# Substitutions in a nanobody directed at an actinomycete multiubiquitin domain-containing protein

Target sequence: MTATASTVKGKPNTVINIHINDEHYKVTRGAMTGAELAQLAGVPVGNQLFLEVPGAGDDRPIAPAETVELKSGMRFYDVPVGNLG

Starting nanobody (VHH) sequence: QVQLQESGGGLVQAGGSLRLSCAASGTLFSDNAMGWYRQAPGKEREFVATILKGGYALYADSVKGRFTISRDNAKNTVYLQMNSLKPEDTAVYYCAVIEIRGPSEIYWGQGTQVTVSS

This is the structural model for those sequences.
């Protein structure tokens, strides 16, 4: 599922391709907060977002106010941390 | 399909402790998060704790400092040590595998009853 990209001011457009919960998103350049990433993917902001880190170690937790500099190939997921319906 | 089998529930007095275990049959998803959720009568199933493959753990605010999640990847087992139990911890506790690749599916165990009497 592809979501609308945020507009980023600056130089010629570079499309950044990321995944959130295994869905593909195209964004123009920049950075996004954890809350903005959650909203892009339509997931509850209260869930804990993670950025996948290759290798044997644990993935990086992303706080809602934390700004992530985006690069193509980044993969994010969330872990439900509230009531499940 | 992952099969999850919880054990260690029971009746305990307030202030007491229990240790829950959850063994995965077939394949433990070592890249997946493992967790515990609980459901009290008349309430929605709620988050208790999750642990990532390398040991990074998340806890609900209501259990921080009292509960500890751990995992033993060699035994395909996740644990929940519950200390300083309170009557409001009474619930069915469900082991979960949270698939972090794909559509974020959650695979549930059958649940184990924990009852904390005052």
């Amino acid at each position: 599922m592809t979501a609308t990209a945020s507009t980023v001011k600056g130089k010629p457009n570079t499309v950044i391709n990321i995944h959130i919960n295994d869905e593909h998103y195209k964004v123009t350049r920049g950075a996004m907060t954890g809350a903005e990433l959650a909203q892009l993917a339509g997931v509850p902001v209260g869930n804990q977002l993670f950025l996948e880190v290759p290798g044997a170690g644990d993935d990086r937790p992303i706080a809602p106010a934390e700004t992530v500099e985006l690069k193509s190939g980044m993969r994010f997921y969330d872990v439900p941390v509230g009531n499940l319906g | 399909q992952v099969q999850l089998q919880e054990s260690g529930g029971g009746l305990v007095q307030a202030g007491g402790s229990l240790r829950l275990s959850c063994a995965a049959s077939g394949t433990l998803f070592s890249d997946n998060a493992m967790g515990w959720y609980r459901q009290a009568p008349g309430k929605e199933r709620e988050f208790v704790a999750t642990i990532l493959k390398g040991g990074y753990a998340l806890y609900a605010d209501s259990v921080k400092g009292r509960f500890t999640i751990s995992r033993d990847n060699a035994k395909n087992t996740v644990y929940l040590q519950m200390n300083s139990l309170k009557p409001e911890d009474t619930a069915v506790y469900y082991c979960a595998v949270i698939e972090i690749r794909g559509p974020s599916e959650i695979y549930w165990g059958q649940g184990t009853q924990v009852t904390v009497s005052s």

The target was a multiubiquitin domain-containing protein from Actinomycetes, possibly a single domain of it. Its site combined the hydrophobic strand residues F50, Y77 and V79 with an acidic stretch containing E52, D58 and D59, and a C-terminal tail beginning at P80. Numbering is sequential along each chain and follows no antibody scheme.

In the starting nanobody, the second complementarity-determining region (CDR2) lay against target F50 and D58, CDR3 reached target E52 and Y77, and framework residues held the tail. All structures and binding effects described here were predicted by a model, and experiments might show otherwise. Each mutant was built from and compared with the best design at that point, the incumbent.

## 1. I to Y at position 100

Replacing I with Y at position 100, in CDR3, gave a predicted loss. Both side chains packed against target Y77, so the larger ring found no new partner and may have fitted the space less well. The starting design remained the incumbent.

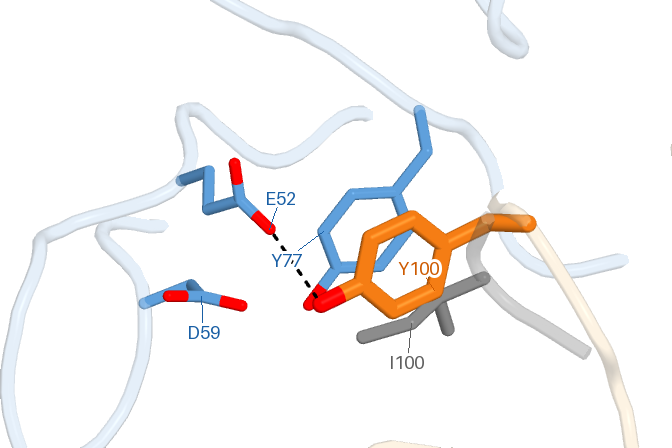
I to Y at position 100, with the old side chain in gray, the new one in orange and target E52, D59 and Y77 in blue. Throughout, dashed lines are the polar contacts of just the one model drawn; the discussion ignores those that don't recur across predictions.

## 2. Y to F at position 56

The predicted effect of Y to F at position 56, in CDR2, was neutral, and Y stayed. Either ring rested against target F50, D58 and P61, and the backbone hydrogen bond to D58 persisted. The hydroxyl therefore appeared dispensable.

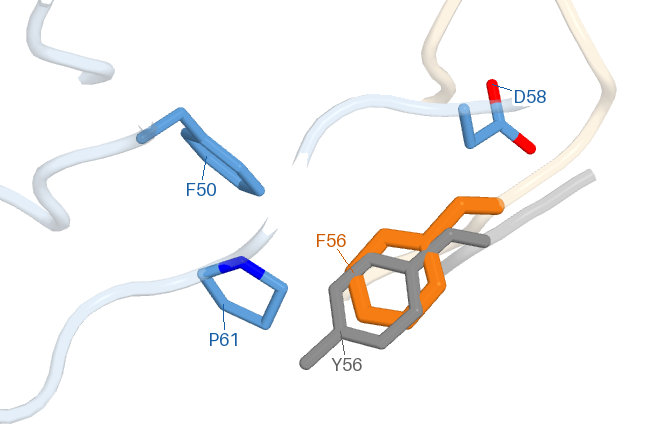
Y to F at position 56, beside target F50, D58 and P61.

## 3. L to A at position 52 and G to E at position 54

The CDR2 mutant with L to A at position 52 and G to E at position 54 came out far behind in the prediction. Binder L52 had packed against target F50 and D58, and the G54 backbone had hydrogen-bonded to D58. The mutant could not be placed reliably. Lost packing and repulsion between carboxylates were both plausible causes, and neither substitution was kept.

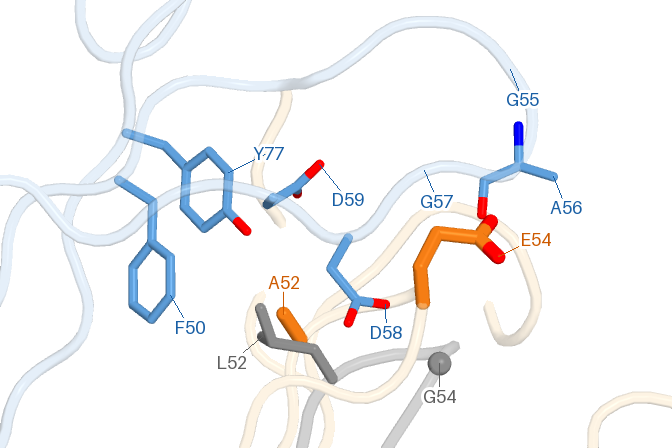
L to A at position 52 and G to E at position 54, near target F50, Y77 and the G55 to D59 loop.

## 4. I to T at position 100 and S to G at position 104

Combining I to T at position 100 with S to G at position 104 left the prediction about level, so the incumbent stood. In CDR3, T100 preserved the packing against target Y77, while G104 gave up only marginal contact with target N21 and D78. Threonine, branched like isoleucine, seemed an adequate stand-in.

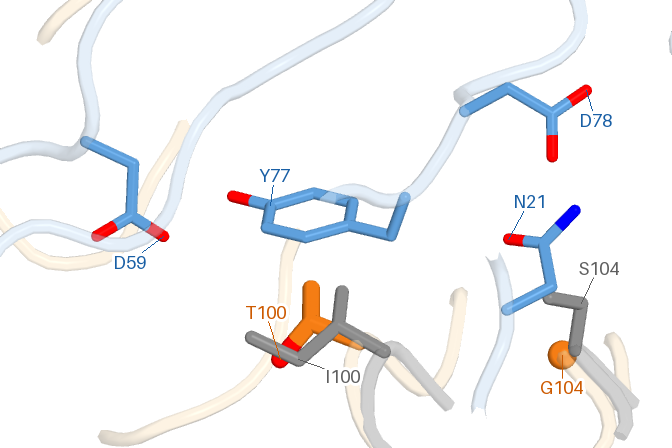
I to T at position 100 and S to G at position 104, with target N21, D59, Y77 and D78.

## 5. Y to V at position 56 and L to W at position 58

Together, Y to V at position 56 and L to W at position 58 were predicted to destabilize the complex and were discarded. Both original CDR2 residues had touched target F50, with binder L58 also meeting target Q48. No dependable arrangement emerged for the mutant, leaving open whether the missing ring or the added bulk mattered more.

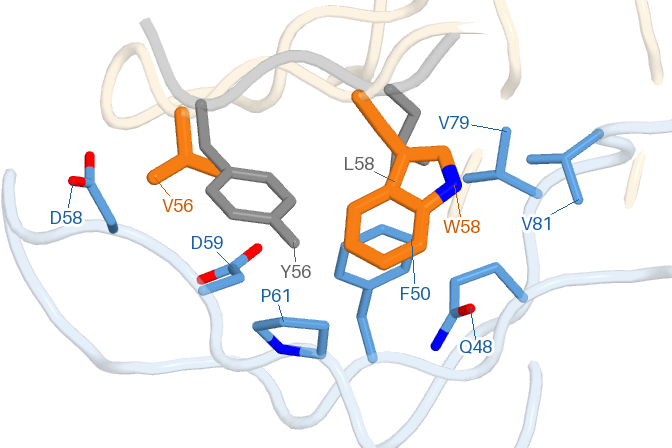
Y to V at position 56 and L to W at position 58, around target Q48, F50, D58 and P61.

## 6. G to E at position 102 and S to L at position 104

G to E at position 102 with S to L at position 104 had a negative predicted effect and was not retained. Contacts at these CDR3 positions were already faint: E102 still grazed target D22 but no longer N21, and L104 grazed target N21 but no longer D78. Such small changes did not explain the loss.

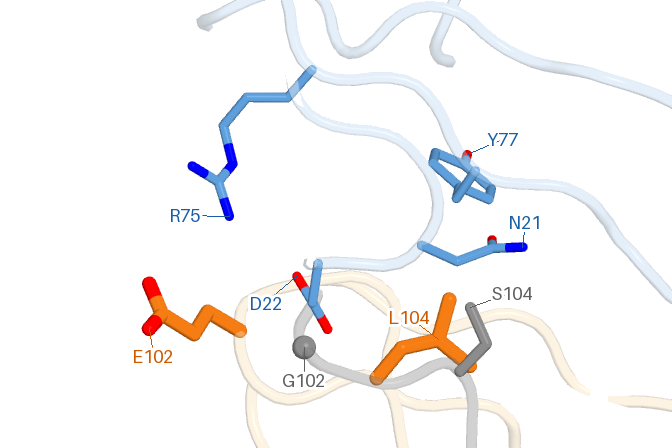
G to E at position 102 and S to L at position 104 near target N21, D22, R75 and Y77, with the old binder laid onto the new pose.

## 7. L to Y at position 52 and Y to N at position 56

Changing L to Y at position 52 and Y to N at position 56 brought a large predicted loss, leaving the incumbent in place. Both residues had covered target F50 and D58, whereas the mutant's binding mode was uncertain. Enlarging one while making the other small and polar may have disrupted their shared packing.

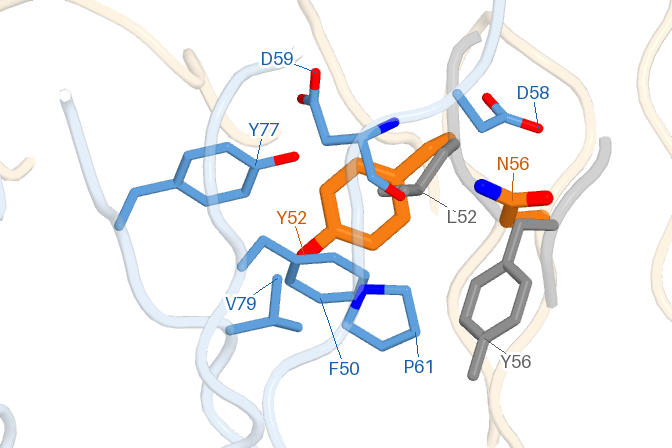
L to Y at position 52 and Y to N at position 56 near target F50, D58 and P61, with the mutant laid onto the earlier design's pose.

## 8. I to V at position 100

With I to V at position 100, the mutant came out ahead in the prediction and became the incumbent. Valine kept the contact with target Y77. Meanwhile, binder R101 gained packing against target E52 and a salt bridge to D59, and no longer lay near the like-charged target R75. Binder S104 also settled against target N21. The shorter side chain may have let CDR3 sit more closely.

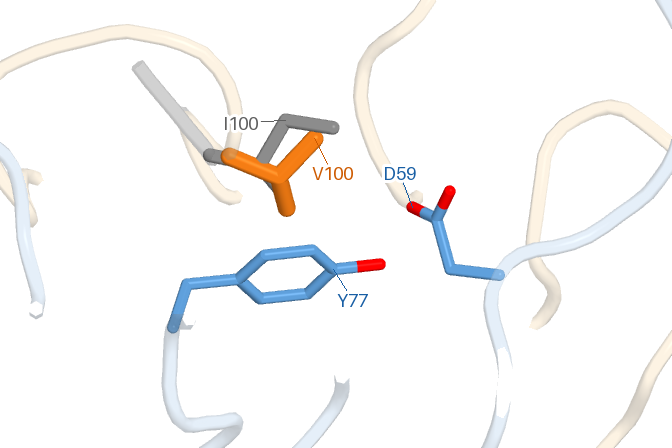
I to V at position 100, beside target D59 and Y77.

## 9. A to P at position 33 and T to L at position 50

A to P at position 33 and T to L at position 50 were jointly predicted to stabilize the complex, and both entered the incumbent. In CDR1, P33 met target Y77, where alanine had made no lasting contact. In CDR2, L50 kept target V79 and also reached F50. Fuller hydrophobic coverage was a likely explanation, although neither substitution could be credited alone.

Elsewhere, binder L52 gained contact with target D59, and binder I98 with target V79. Binder L58 left target F50, and R101 lost its bridge to target D59 and again approached R75.

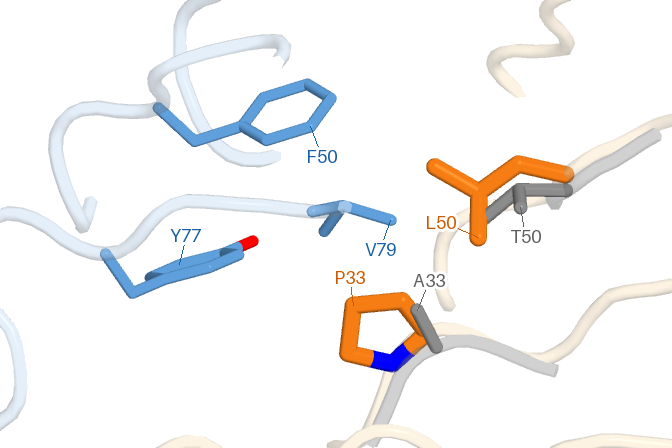
A to P at position 33 and T to L at position 50, with target F50, Y77 and V79.

## 10. L to H at position 52

The predicted effect of L to H at position 52 was strongly negative, so leucine stayed. Histidine retained the contacts with target F50, D58 and D59 and added a hydrogen bond to Y77, while binder L58 regained target F50. The contacts thus did not account for the outcome, though burying a polar ring may have been costly.

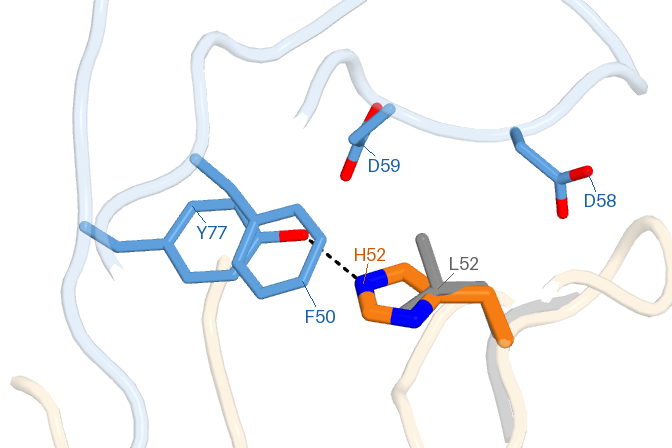
L to H at position 52, among target F50, D58, D59 and Y77.

## 11. Y to R at position 56 and G to L at position 102

The pairing of Y to R at position 56 with G to L at position 102 fell far behind in the prediction and was dropped. The binder's Y56 ring had lain against target F50, D58 and P61, and its G102 backbone had by then formed a hydrogen bond to target D22. Either interaction might have suffered, but the mutant's placement was too uncertain to tell.

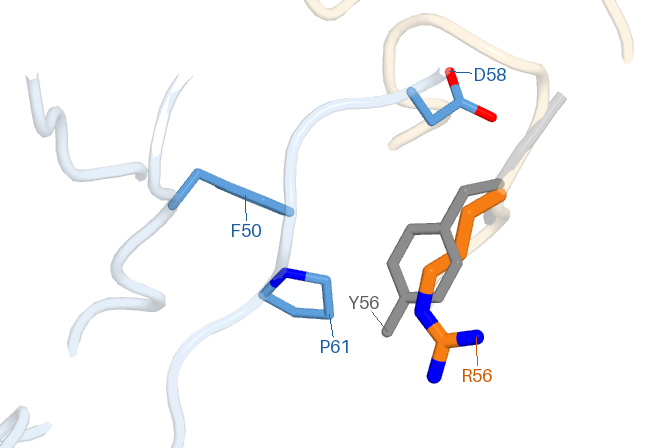
Y to R at position 56 near target F50, D58 and P61, with the mutant laid onto the earlier design's pose.

## 12. L to Y at position 52

On its own, L to Y at position 52 was predicted to destabilize the complex greatly and was rejected. Leucine had fitted against target F50, D58 and D59, while the tyrosine mutant had no well-defined docking. Together with the histidine result, this suggested a space poorly suited to polar rings.

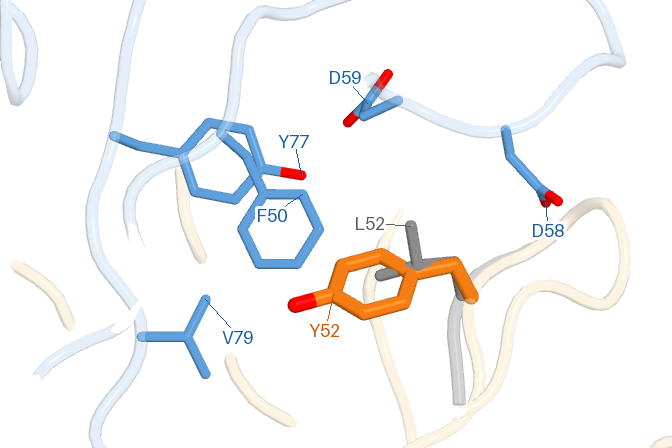
L to Y at position 52, with target F50, D58, D59, Y77 and V79.

## 13. P to R at position 103

P to R at position 103, in CDR3, yielded a predicted gain and a new incumbent. Proline had had no consistent partner, whereas arginine brushed target N21, D22 and E23, and binder V100 gained contact with target E52. A positive charge near this acidic patch may have helped, as may release of proline's backbone constraint.

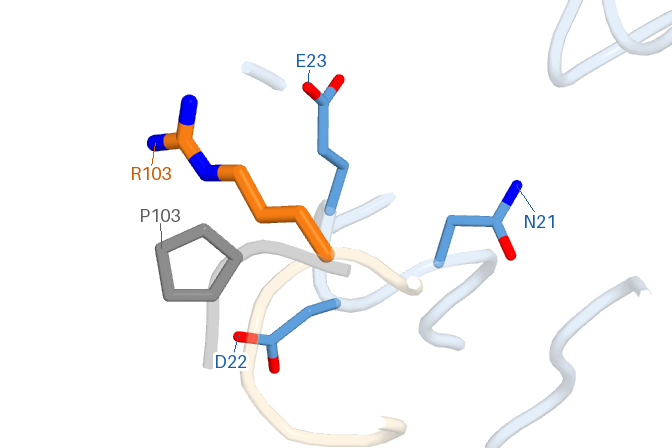
P to R at position 103, near target N21, D22 and E23.

## 14. S to G at position 104

S to G at position 104 made little difference to the prediction, and serine was kept. Its hydrogen bond to target N21 disappeared in the mutant, as did the packing of binder R45 against target L84. Neither contact appeared decisive.

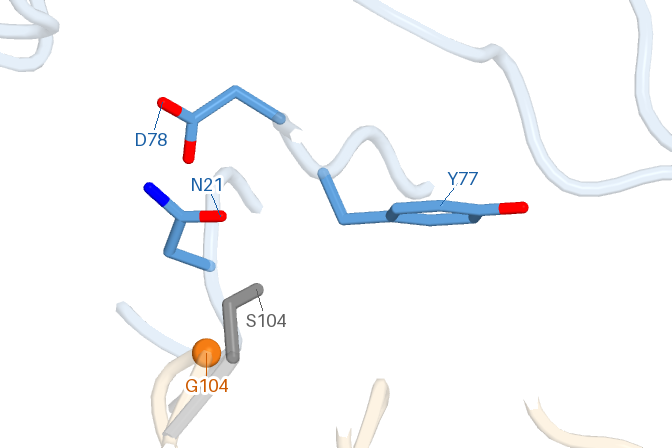
S to G at position 104, with target N21, Y77 and D78.

## 15. K to L at position 53

The substitution of K to L at position 53 came out behind in the prediction and was set aside. This CDR2 lysine had hydrogen-bonded to the backbone of target G55, packed against A56 and bonded to D58 through its own backbone. Leucine only skimmed D58, and binder V100 and R101 lost contact with target E52 and R75, respectively. The acidic loop seemed to favor a positively charged hydrogen-bond donor.

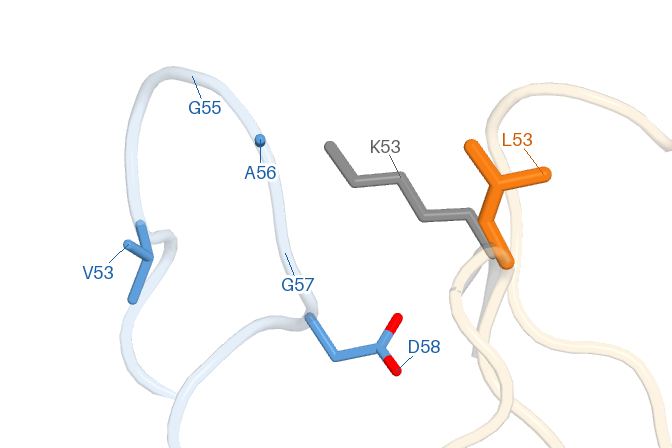
K to L at position 53, beside target V53 and G55 to D58.

## 16. L to Y at position 50

L to Y at position 50 produced a large predicted loss, and the incumbent held. Tyrosine touched target V81 as well as F50 and V79, and binder R103 gained a salt bridge to target E23. However, binder F47 lost its packing against target G82, the K53 backbone its bond to target D58, and V100 its contact with target E52. The ring may have wedged neighboring parts of the interface apart.

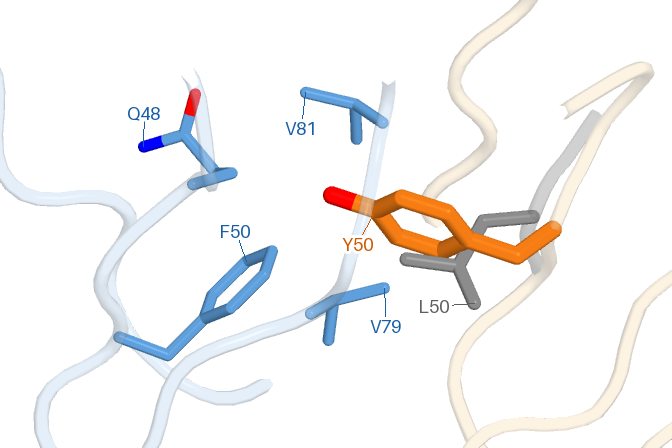
L to Y at position 50, among target Q48, F50, V79 and V81.

## 17. Y to F at position 56

Y to F at position 56, repeated on the newer incumbent, was again neutral in the prediction and was not adopted. Contacts with target F50, D58 and P61 were preserved. A salt bridge appeared between binder R103 and target E23, without a net predicted gain.

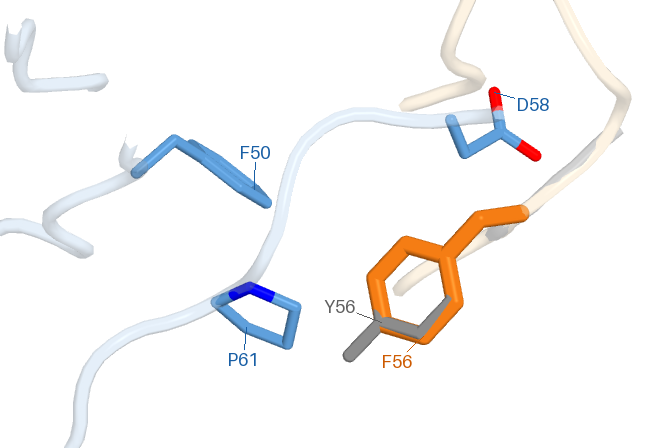
Y to F at position 56, with target F50, D58 and P61.

## 18. R to G at position 101

For R to G at position 101, in CDR3, the predicted effect was negative, so arginine remained. It had formed a salt bridge with target E52 and lain against target R75, while glycine made no persistent contact. These interactions apparently outweighed any repulsion between the arginines.

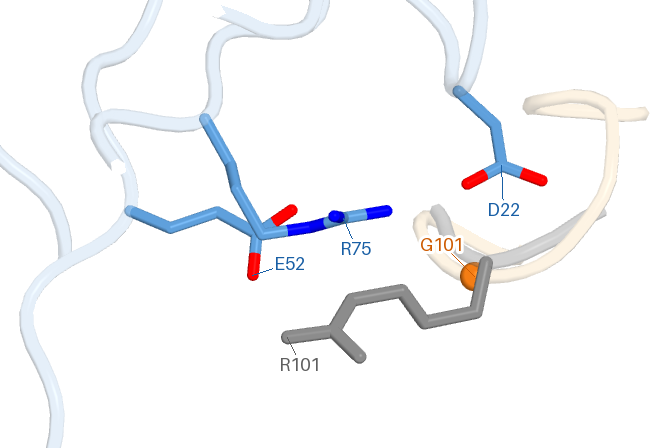
R to G at position 101, near target D22, E52 and R75.

## 19. R to W at position 101

R to W at position 101 was predicted to destabilize the complex and was not carried forward. Tryptophan exchanged the salt bridge to target E52 for a glancing contact with target D22, and binder V100 also lost E52. Bulk alone did not seem to replace arginine's charge.

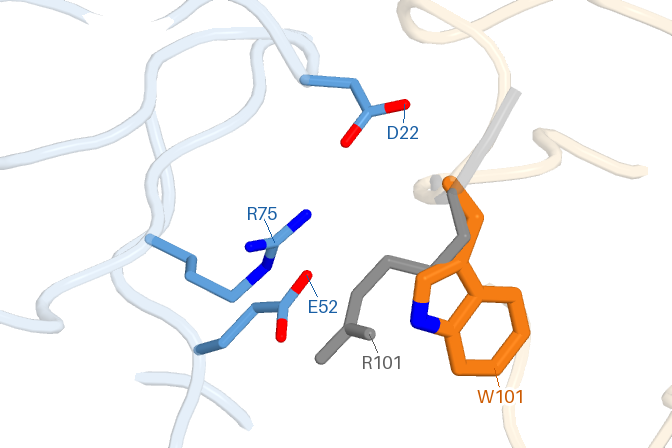
R to W at position 101, with target D22, E52 and R75.

## The final design and the target's preferences

The best design overall was mutant 13: QVQLQESGGGLVQAGGSLRLSCAASGTLFSDNPMGWYRQAPGKEREFVALILKGGYALYADSVKGRFTISRDNAKNTVYLQMNSLKPEDTAVYYCAVIEVRGRSEIYWGQGTQVTVSS

It carried A to P at position 33, T to L at position 50, I to V at position 100 and P to R at position 103. It came out far ahead of the starting nanobody in the prediction, with an interface modelled at moderate confidence.

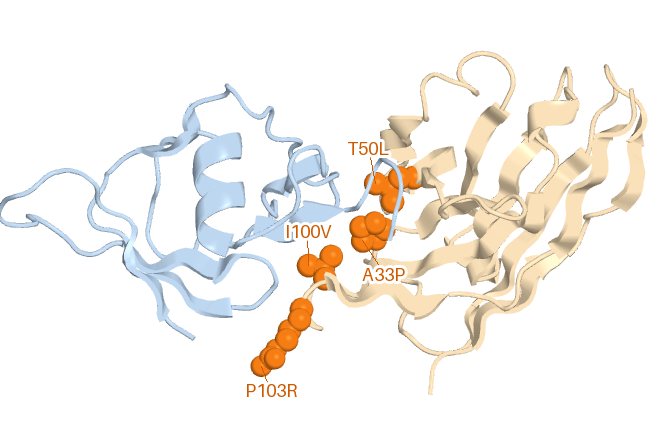
The whole final complex, with the target in pale blue, the binder in pale orange and the side chains that differ from the start as orange spheres.

The predictions favored compact nonpolar side chains over target F50, Y77 and V79: binder L52, V100 and the jointly introduced P33 and L50. At binder position 56, Y and F served about equally. Positive side chains were favored near the target's acidic regions, with K53 at the G55 to D58 loop, R101 at E52 and, more loosely, R103 near D22 and E23. The CDR2 backbone bonded to target D58, while framework residues Y37, E44 to F47 and W108 held the target's tail, although their contribution was never tested by substitution.

The predictions argued most strongly against Y at binder position 50 and H or Y at 52. They also disfavored Y at 100, L at 53 and G or W at 101. Every mutant lacking a ring at position 56 fell behind, though each carried a second substitution. Overall, they favored side chains that fitted the existing packing, and an added hydrogen bond or salt bridge did not by itself ensure a predicted gain.